Interviewer: How does a binder cover a patch of leucines and phenylalanine while also satisfying the charged side chains and backbone groups around it? That is the problem at this site on a plasmid stabilization protein from Candidatus Kaiserbacteria.

The target, possibly a single domain, is: MDRNQKFLKRLSNKEFDAVEHILRKILVRDTSSLDIKKLSSYKDVYRVRIGSIRIIFLDTGNHTEVLEISRRSEKTYKDF

The starting nanobody is: EVQLVESGGGLVQAGGSLRLSCVASGITIEDAFLAWYRQPPGNERDWVATIYPDRIRYADSVKGRFTVSRDNAKNTLYLQMNSLEPEDTATYYCWDILKEIWGQGTLVTVSS

Here is the predicted structure of the unmutated complex.
Amino acid sequence: MDRNQKFLKRLSNKEFDAVEHILRKILVRDTSSLDIKKLSSYKDVYRVRIGSIRIIFLDTGNHTEVLEISRRSEKTYKDF
Amino acid sequence: EVQLVESGGGLVQAGGSLRLSCVASGITIEDAFLAWYRQPPGNERDWVATIYPDRIRYADSVKGRFTVSRDNAKNTLYLQMNSLEPEDTATYYCWDILKEIWGQGTLVTVSS
Repeated sequence: MDRNQKFLKRLSNKEFDAVEHILRKILVRDTSSLDIKKLSSYKDVYRVRIGSIRIIFLDTGNHTEVLEISRRSEKTYKDF
Repeated sequence: EVQLVESGGGLVQAGGSLRLSCVASGITIEDAFLAWYRQPPGNERDWVATIYPDRIRYADSVKGRFTVSRDNAKNTLYLQMNSLEPEDTATYYCWDILKEIWGQGTLVTVSS
């Protein structure tokens, strides 16, 4: 089970429903209602936000792939 | 390498039933984030149902008529379609939602 699968398994039912709905829209390119931003550091990579959750995905026009599902960065990280 | 192969489509009268199969290789179907999609003739793909280990969701148009299940020993996903209507006519696809991996599809035609 990969990192994205593990993340999805830990979601609440409400969070899962929201994420599942957004993933379905991404796969069929029904994205007009989504909070999407193109990530300039990569070709064809986009980010969508759902509350505290973000999804990073690839969309080449012919292929769509979820790269990362995670929570948005919080000040609770201690990397310093 | 992940591969999904759909089968079980055919011609059926309205009110009839069919069971579609999706055999997976390269993944363990028990842990996979899978969906059934369909593409009606001349239209875009529509979502039918999603299954992820302990959660199942259905489109409103099929709820109560269609049932998704797995056989982990055969690494196979099923779609049981009951009370079929002409509007259910489509090519049905099994998808790995996270990776956009899909098979060739299997055609279901429901005649009135």

Designer: The site is largely helical, with strand and loop residues alongside. All structures and outcomes here come from a predictive model, not from laboratory measurement. Numbering runs sequentially along each chain, without an antibody scheme, and each step is compared with the parent, the best design up to that point.

Interviewer: What does Y52F do in CDR2?

Designer: Predicted affinity is much higher, and this becomes the parent. Tyr52 lies against the target's Gln5, Leu8, Lys9 and Phe16 and hydrogen-bonds to the Gln5 backbone. Phe52 keeps those neighbours without the bond. I infer that burying the hydroxyl here costs more than its bond repays.

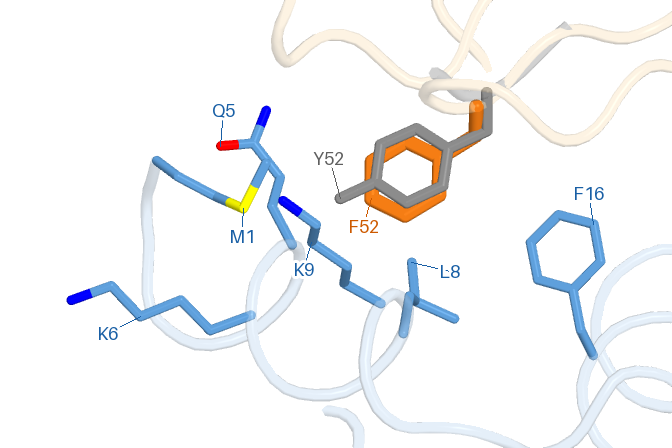
Y52F near target Gln5, Leu8, Lys9 and Phe16, with the old side chain gray, the new one orange and target residues blue. The close-ups each come from a single predicted structure, whose polar contacts are dashed; a bond that most other predictions lack is treated as absent in the text.

Interviewer: And L98E, in CDR3?

Designer: It gives far lower predicted affinity. Leu98 nestles against target Leu8 and Val66, with a backbone-to-backbone hydrogen bond to Val66. The glutamate variant cannot be placed reliably, so its contacts are unknown, but a charge plausibly suits those nonpolar neighbours poorly.

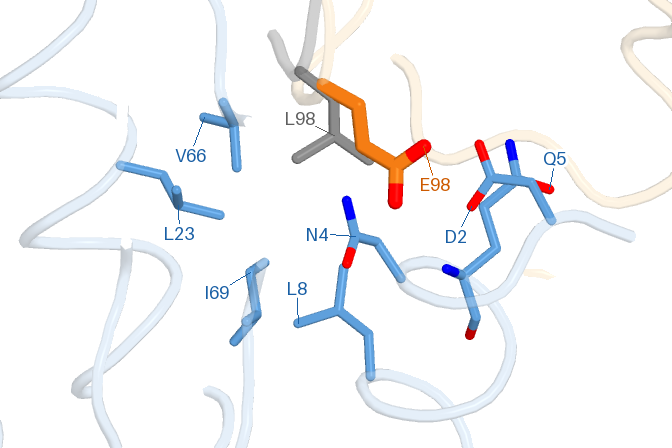
L98E with target Asn4, Leu8, Val66 and Ile69.

Interviewer: What about L98V at the same position?

Designer: Predicted affinity is again much lower. Val98 only grazes target Asn4, Leu8, Glu65 and Val66, and the backbone bond disappears. The binder's Glu100 also trades a hydrogen bond to target Thr64 for one to His63. Valine is nonpolar, but apparently too short to fill this space.

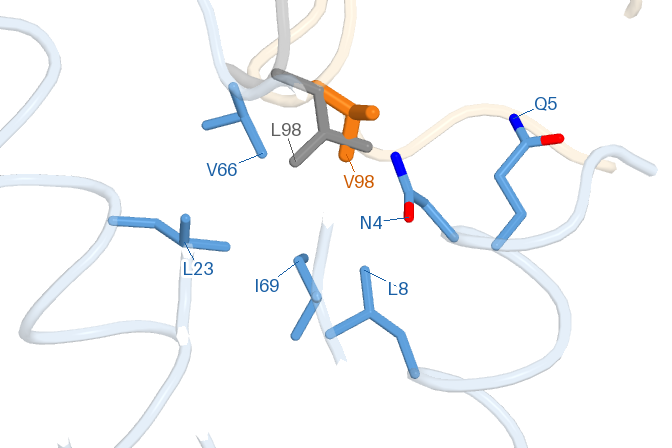
L98V beside target Asn4, Leu8 and Val66.

Interviewer: How does D31E fare in CDR1?

Designer: Predicted affinity is essentially unchanged, so the parent stays. Either residue touches target Met1, hydrogen-bonds to its backbone, and uses its own backbone to bond with target Gln5. Binder Pro53 gains contact with target Lys9, without evident benefit.

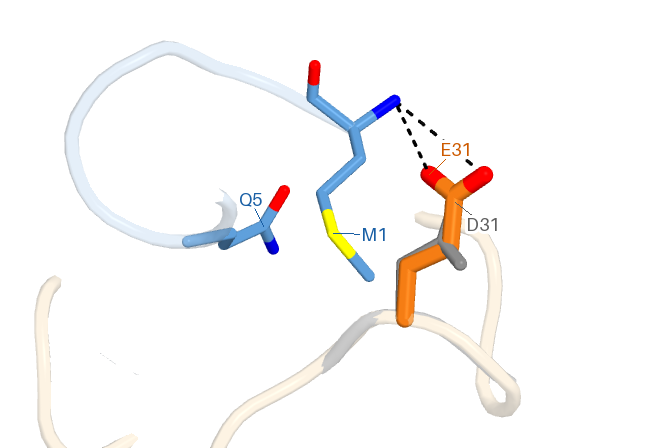
D31E with target Met1 and Gln5.

Interviewer: What follows from R55H in CDR2?

Designer: Much lower predicted affinity. Arg55 hydrogen-bonds to target Asn13 and the backbones of Leu8 and Leu11, while resting on Phe16. His55 touches Asn13 and Phe16 but makes none of those bonds, and a new contact between binder Arg57 and target Glu20 does not compensate. Arginine's reach and multiple hydrogen-bond donors probably matter here.

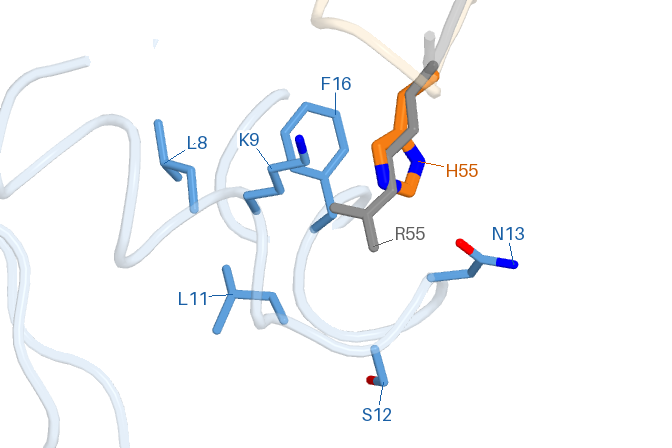
R55H among target Leu8, Leu11, Asn13 and Phe16.

Interviewer: And the CDR1 mutation A32S?

Designer: It leaves predicted affinity about level and is not kept. Alanine and serine both just brush target Gln5, so the hydroxyl finds no clear role. Binder Tyr37 picks up contact with target Leu27.

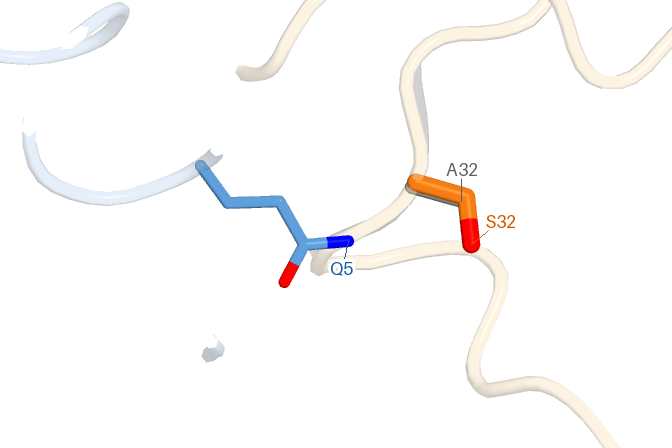
A32S next to target Gln5.

Interviewer: What happens with K99L in CDR3?

Designer: Predicted affinity is lower. Lys99 skims target His63, Thr64 and Glu65, whereas Leu99 has no lasting contact. Such faint contacts explain little, though losing a positive charge near acidic Glu65 could contribute.

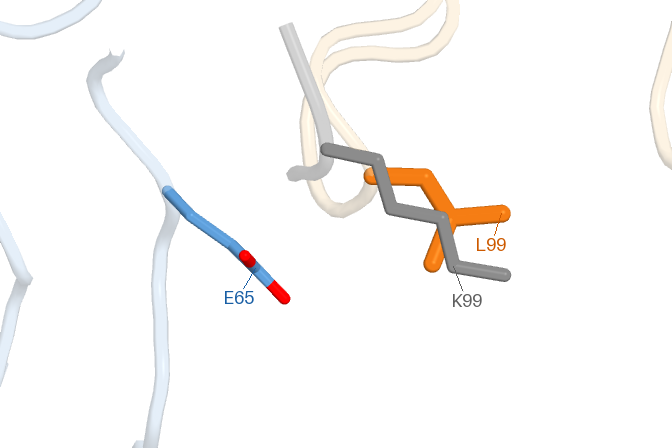
K99L beside target Glu65.

Interviewer: Suppose D31I, F52Y and R55V come together, across CDR1 and CDR2?

Designer: Then predicted affinity is far lower, and the binder sits differently. Ile31 keeps the backbone bond to target Gln5 but loses Met1. Tyr52 retains only target Lys9 and Phe16, and Val55 replaces arginine's hydrogen bonds with no stable contact. Binder Phe33 also leaves target Glu20 and Leu23 for Gln5. Earlier steps make positions 52 and 55 plausible causes, but their shares cannot be separated.

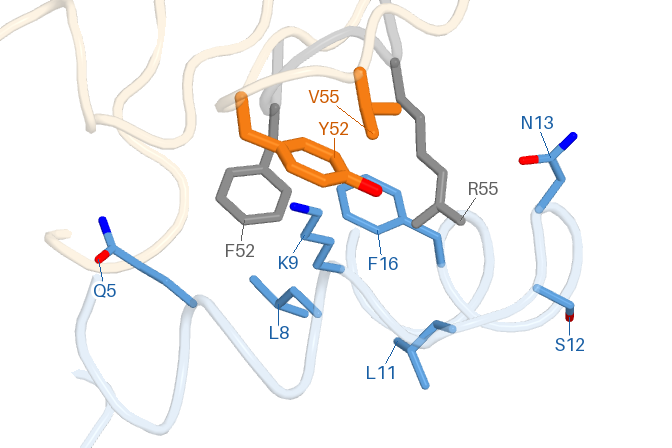
F52Y and R55V with target Gln5, Leu8, Lys9, Asn13 and Phe16.

Interviewer: How does an aromatic ring in CDR3, L98F, compare?

Designer: Its predicted affinity is much lower than the parent's. Phe98 touches target Asn4, Gln5, Leu8, Val66 and Ile69, a wider surface than leucine covers, but loses the backbone bond to Val66. The ring may be too bulky to seat as leucine does. Touching more of the target need not mean fitting it better.

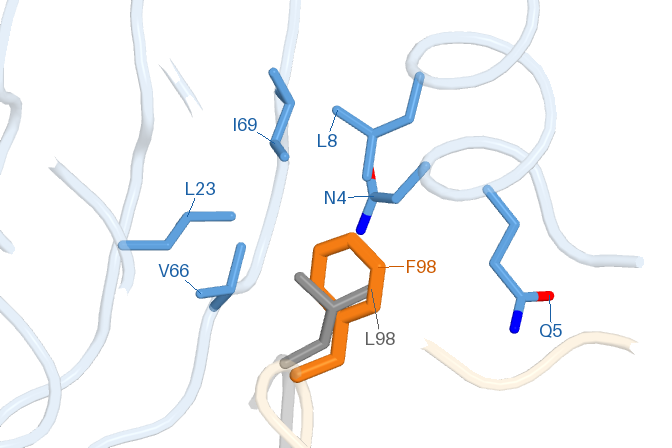
L98F among target Asn4, Gln5, Leu8, Val66 and Ile69.

Interviewer: Back in CDR2, what about F52I?

Designer: That mutation makes predicted affinity far lower. Phe52 rests against target Gln5, Leu8, Lys9 and Phe16, while the isoleucine variant has no dependable modelled arrangement. Perhaps a short, branched side chain cannot replace the flat ring, but there are no reliable new contacts to confirm that.

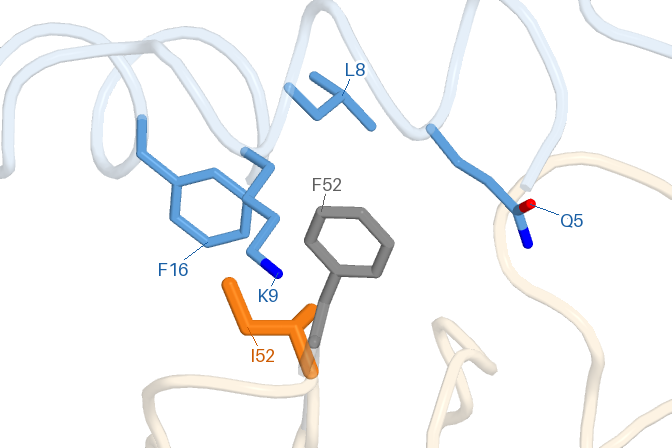
F52I with target Gln5, Leu8, Lys9 and Phe16.

Interviewer: What does I97W do in CDR3?

Designer: Predicted affinity hardly moves, and Ile97 stays. Trp97 keeps isoleucine's contacts with target Leu23 and Leu27 and adds Arg24. Meanwhile, binder Leu98 gains target Asn4 and Gln5 but loses both its packing and its backbone bond with Val66. Gains and losses seem to cancel, which suggests that this bond alone does not explain the preference for Leu98.

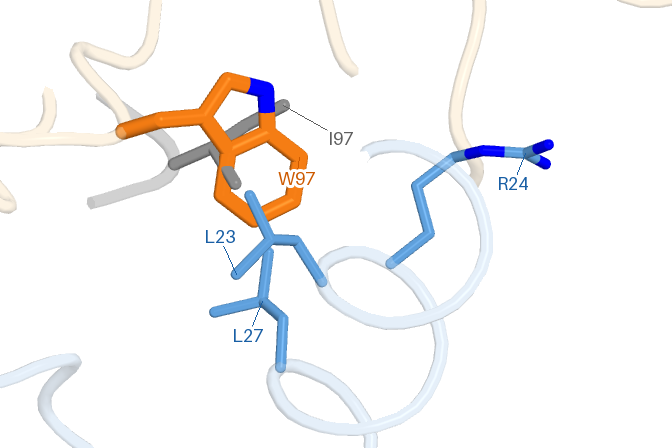
I97W beside target Leu23, Arg24 and Leu27.

Interviewer: And D31E, P53N and E100Y, with one mutation in each CDR?

Designer: Together they give higher predicted affinity, and all enter the parent. Glu31 preserves the contacts of aspartate. Asn53 lies against target Lys9, where proline only brushed Met1. Tyr100 keeps glutamate's packing with target Leu27, His63 and Thr64 but gives up its hydrogen bonds to Thr64. D31E alone was neutral, which points toward the other mutations, though this step isolates neither.

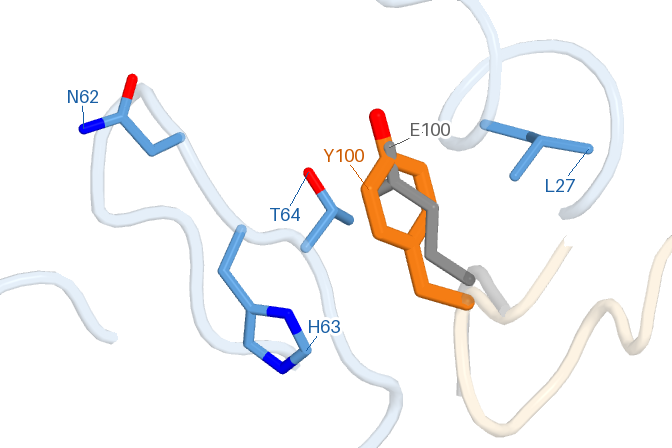
E100Y with target Leu27, Asn62, His63 and Thr64.

Interviewer: Where does W95H, in CDR3, leave things?

Designer: Predicted affinity is higher, so His95 is carried forward. Trp95 presses against target Leu27, which histidine scarcely reaches. However, binder Tyr100 now meets target Asn62 and Glu65 and hydrogen-bonds to the Asn62 backbone. The smaller residue may give that tyrosine room to settle, making the benefit indirect.

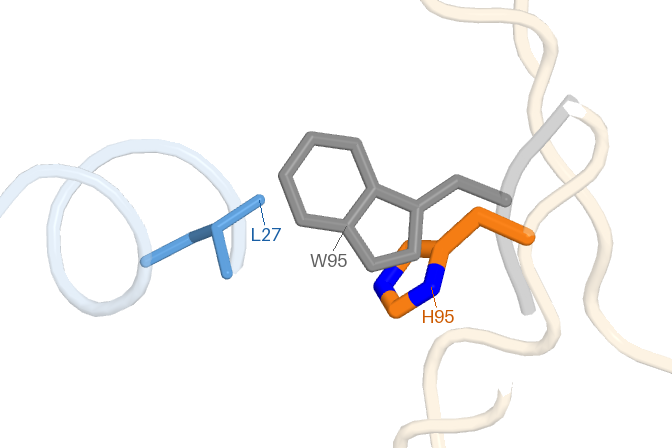
W95H next to target Leu27.

Interviewer: What does F52L do to this parent?

Designer: It sends predicted affinity much lower. Leu52 holds on to target Leu8 and Phe16 but loses Gln5 and Lys9. Elsewhere, the parent's salt bridge from binder Lys99 to target Asp2 disappears, as does the bond from binder Tyr100 to target Asn62. Taken with isoleucine and tyrosine, this suggests that position 52 needs an aromatic ring without a polar tip.

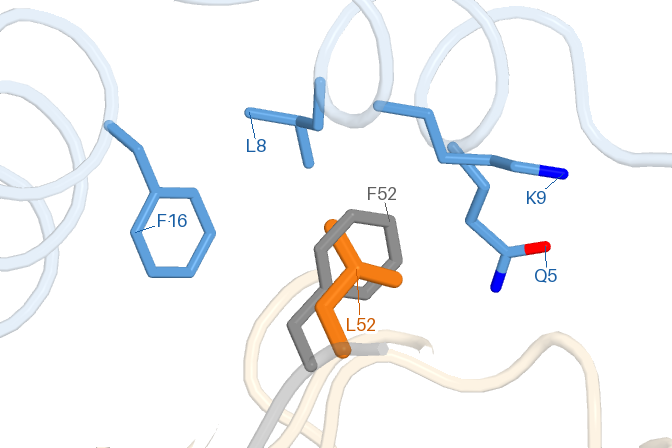
F52L among target Gln5, Leu8, Lys9 and Phe16.

Interviewer: T50K puts a positive charge in CDR2. With what result?

Designer: Lower predicted affinity. Thr50 touches and hydrogen-bonds to target Glu20. Lys50 forms a salt bridge with that glutamate, but also comes close to the target's positive Arg24. Binder Phe33 loses target Leu23, and binder Tyr100 moves its bond from the backbone of target Asn62 to that of Leu23. Repulsion and rearrangement probably outweigh the new ion pair.

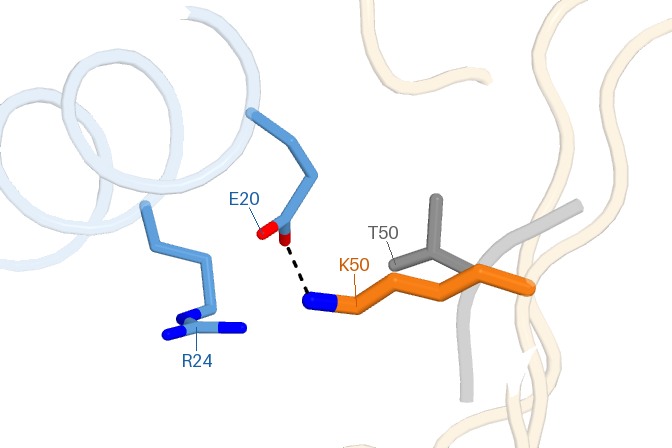
T50K with target Glu20 and Arg24.

Interviewer: How about Y100Q in CDR3?

Designer: Predicted affinity comes out lower. Tyr100 spreads across target Leu27 and the stretch from Asn62 to Glu65, bonding to the Asn62 backbone. Gln100 offers only a hydrogen bond to target Thr64, apparently a poor exchange for the ring's broad coverage.

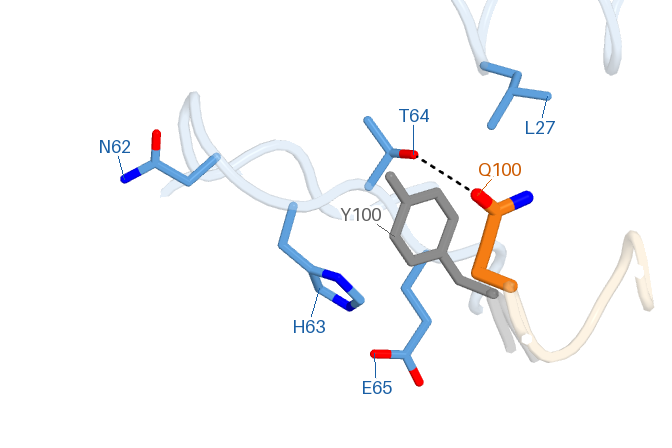
Y100Q beside target Leu27, Asn62, His63, Thr64 and Glu65.

Interviewer: What comes of combining F33Y, R57G and Y100F, across the CDRs?

Designer: The combination has far lower predicted affinity. Tyr33 keeps target Leu8, Phe16 and Leu23 but loses Glu20. Gly57 has no side chain to replace arginine's salt bridge with target Asp17. Phe100 lies against target Ile26, Leu27 and Thr64, without tyrosine's bond to Asn62. Any of these losses could contribute.

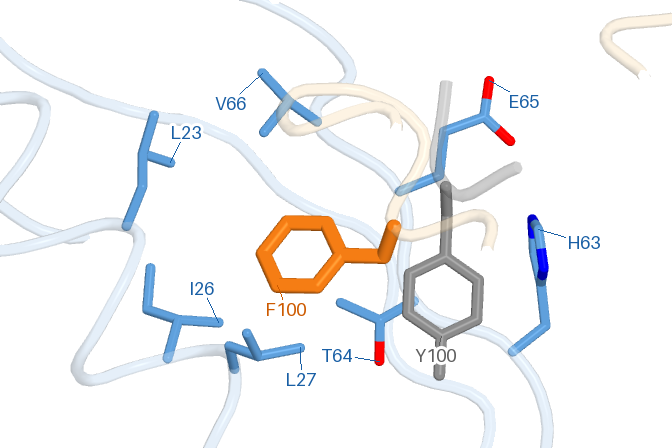
Y100F with target Ile26, Leu27 and Thr64.

Interviewer: And F52Y and R55Y in CDR2, together with Y100H in CDR3?

Designer: Predicted affinity is lower, and the binder shifts on the target. Tyr52 retains only target Phe16. Tyr55 bonds to target Asp17 and Glu20 in place of Leu8, Leu11 and Asn13. His100 touches target Glu65 and Val66, bonding to the Val66 backbone instead of Asn62, and binder Glu31 loses target Met1. The new bonds seem not to repay what is lost, though no single mutation can be blamed.

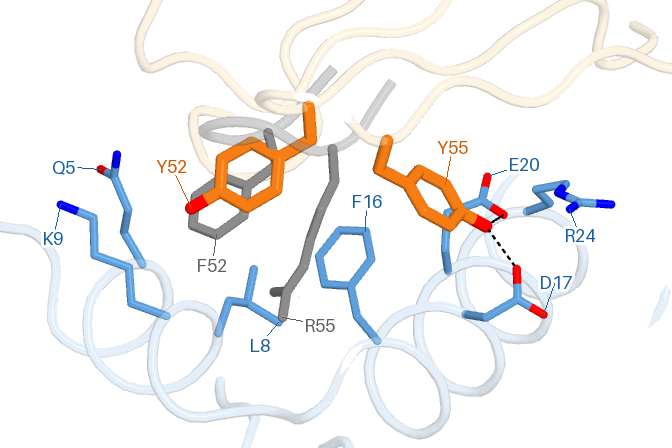
R55Y and F52Y with target Leu8, Phe16, Asp17 and Glu20.

Interviewer: What does A32S do on the present parent?

Designer: There is no appreciable change in predicted affinity, so Ala32 remains. Both residues again make only glancing contact with target Gln5. Binder Phe33 loses contact with target Leu23, at no evident cost.

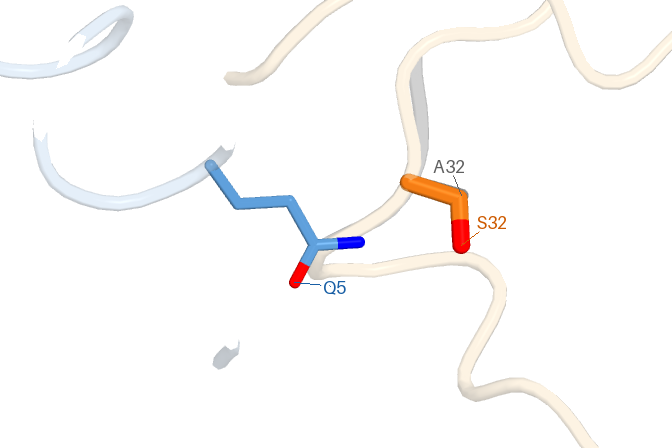
A32S beside target Gln5.

Interviewer: Which design comes out best overall?

Designer: The one carrying D31E, Y52F, P53N, W95H and E100Y. Its predicted affinity is much higher than the starting nanobody's, and its interface is modelled with confidence.

Its sequence is: EVQLVESGGGLVQAGGSLRLSCVASGITIEEAFLAWYRQPPGNERDWVATIFNDRIRYADSVKGRFTVSRDNAKNTLYLQMNSLEPEDTATYYCHDILKYIWGQGTLVTVSS

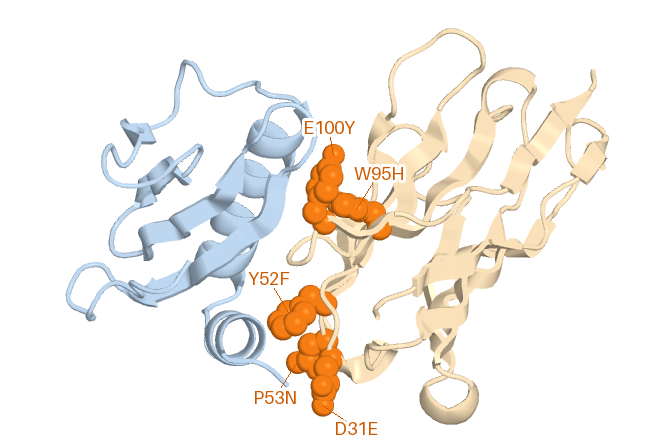
The whole final complex, with the target pale blue, the binder pale orange and side chains that differ from the start as orange spheres.

Interviewer: So what does this target want from a binder?

Designer: The predictions favor closely fitted nonpolar side chains around target Leu8, Phe16 and Val66. That means phenylalanine at binder position 52, rather than tyrosine, leucine or isoleucine, and leucine at 98, rather than valine, phenylalanine or glutamate. Binder Phe33 shares this patch, although its contribution is never isolated.

Around that core, they favor Arg55 reaching the target's backbone, Thr50 bonding to target Glu20, and lysine over leucine at binder position 99. Tyr100 covers target Leu27 and Asn62 through Glu65, more fully with histidine than tryptophan at binder position 95. Binder Arg57 pairs with target Asp17, though its separate value is uncertain. Binder positions 31, 32 and 97 tolerate the single mutations tried.

The predictions argue against burying polar groups in the nonpolar patch, shortening the side chain at binder position 55, and adding a positive charge for target Glu20 without allowing for its neighbour Arg24.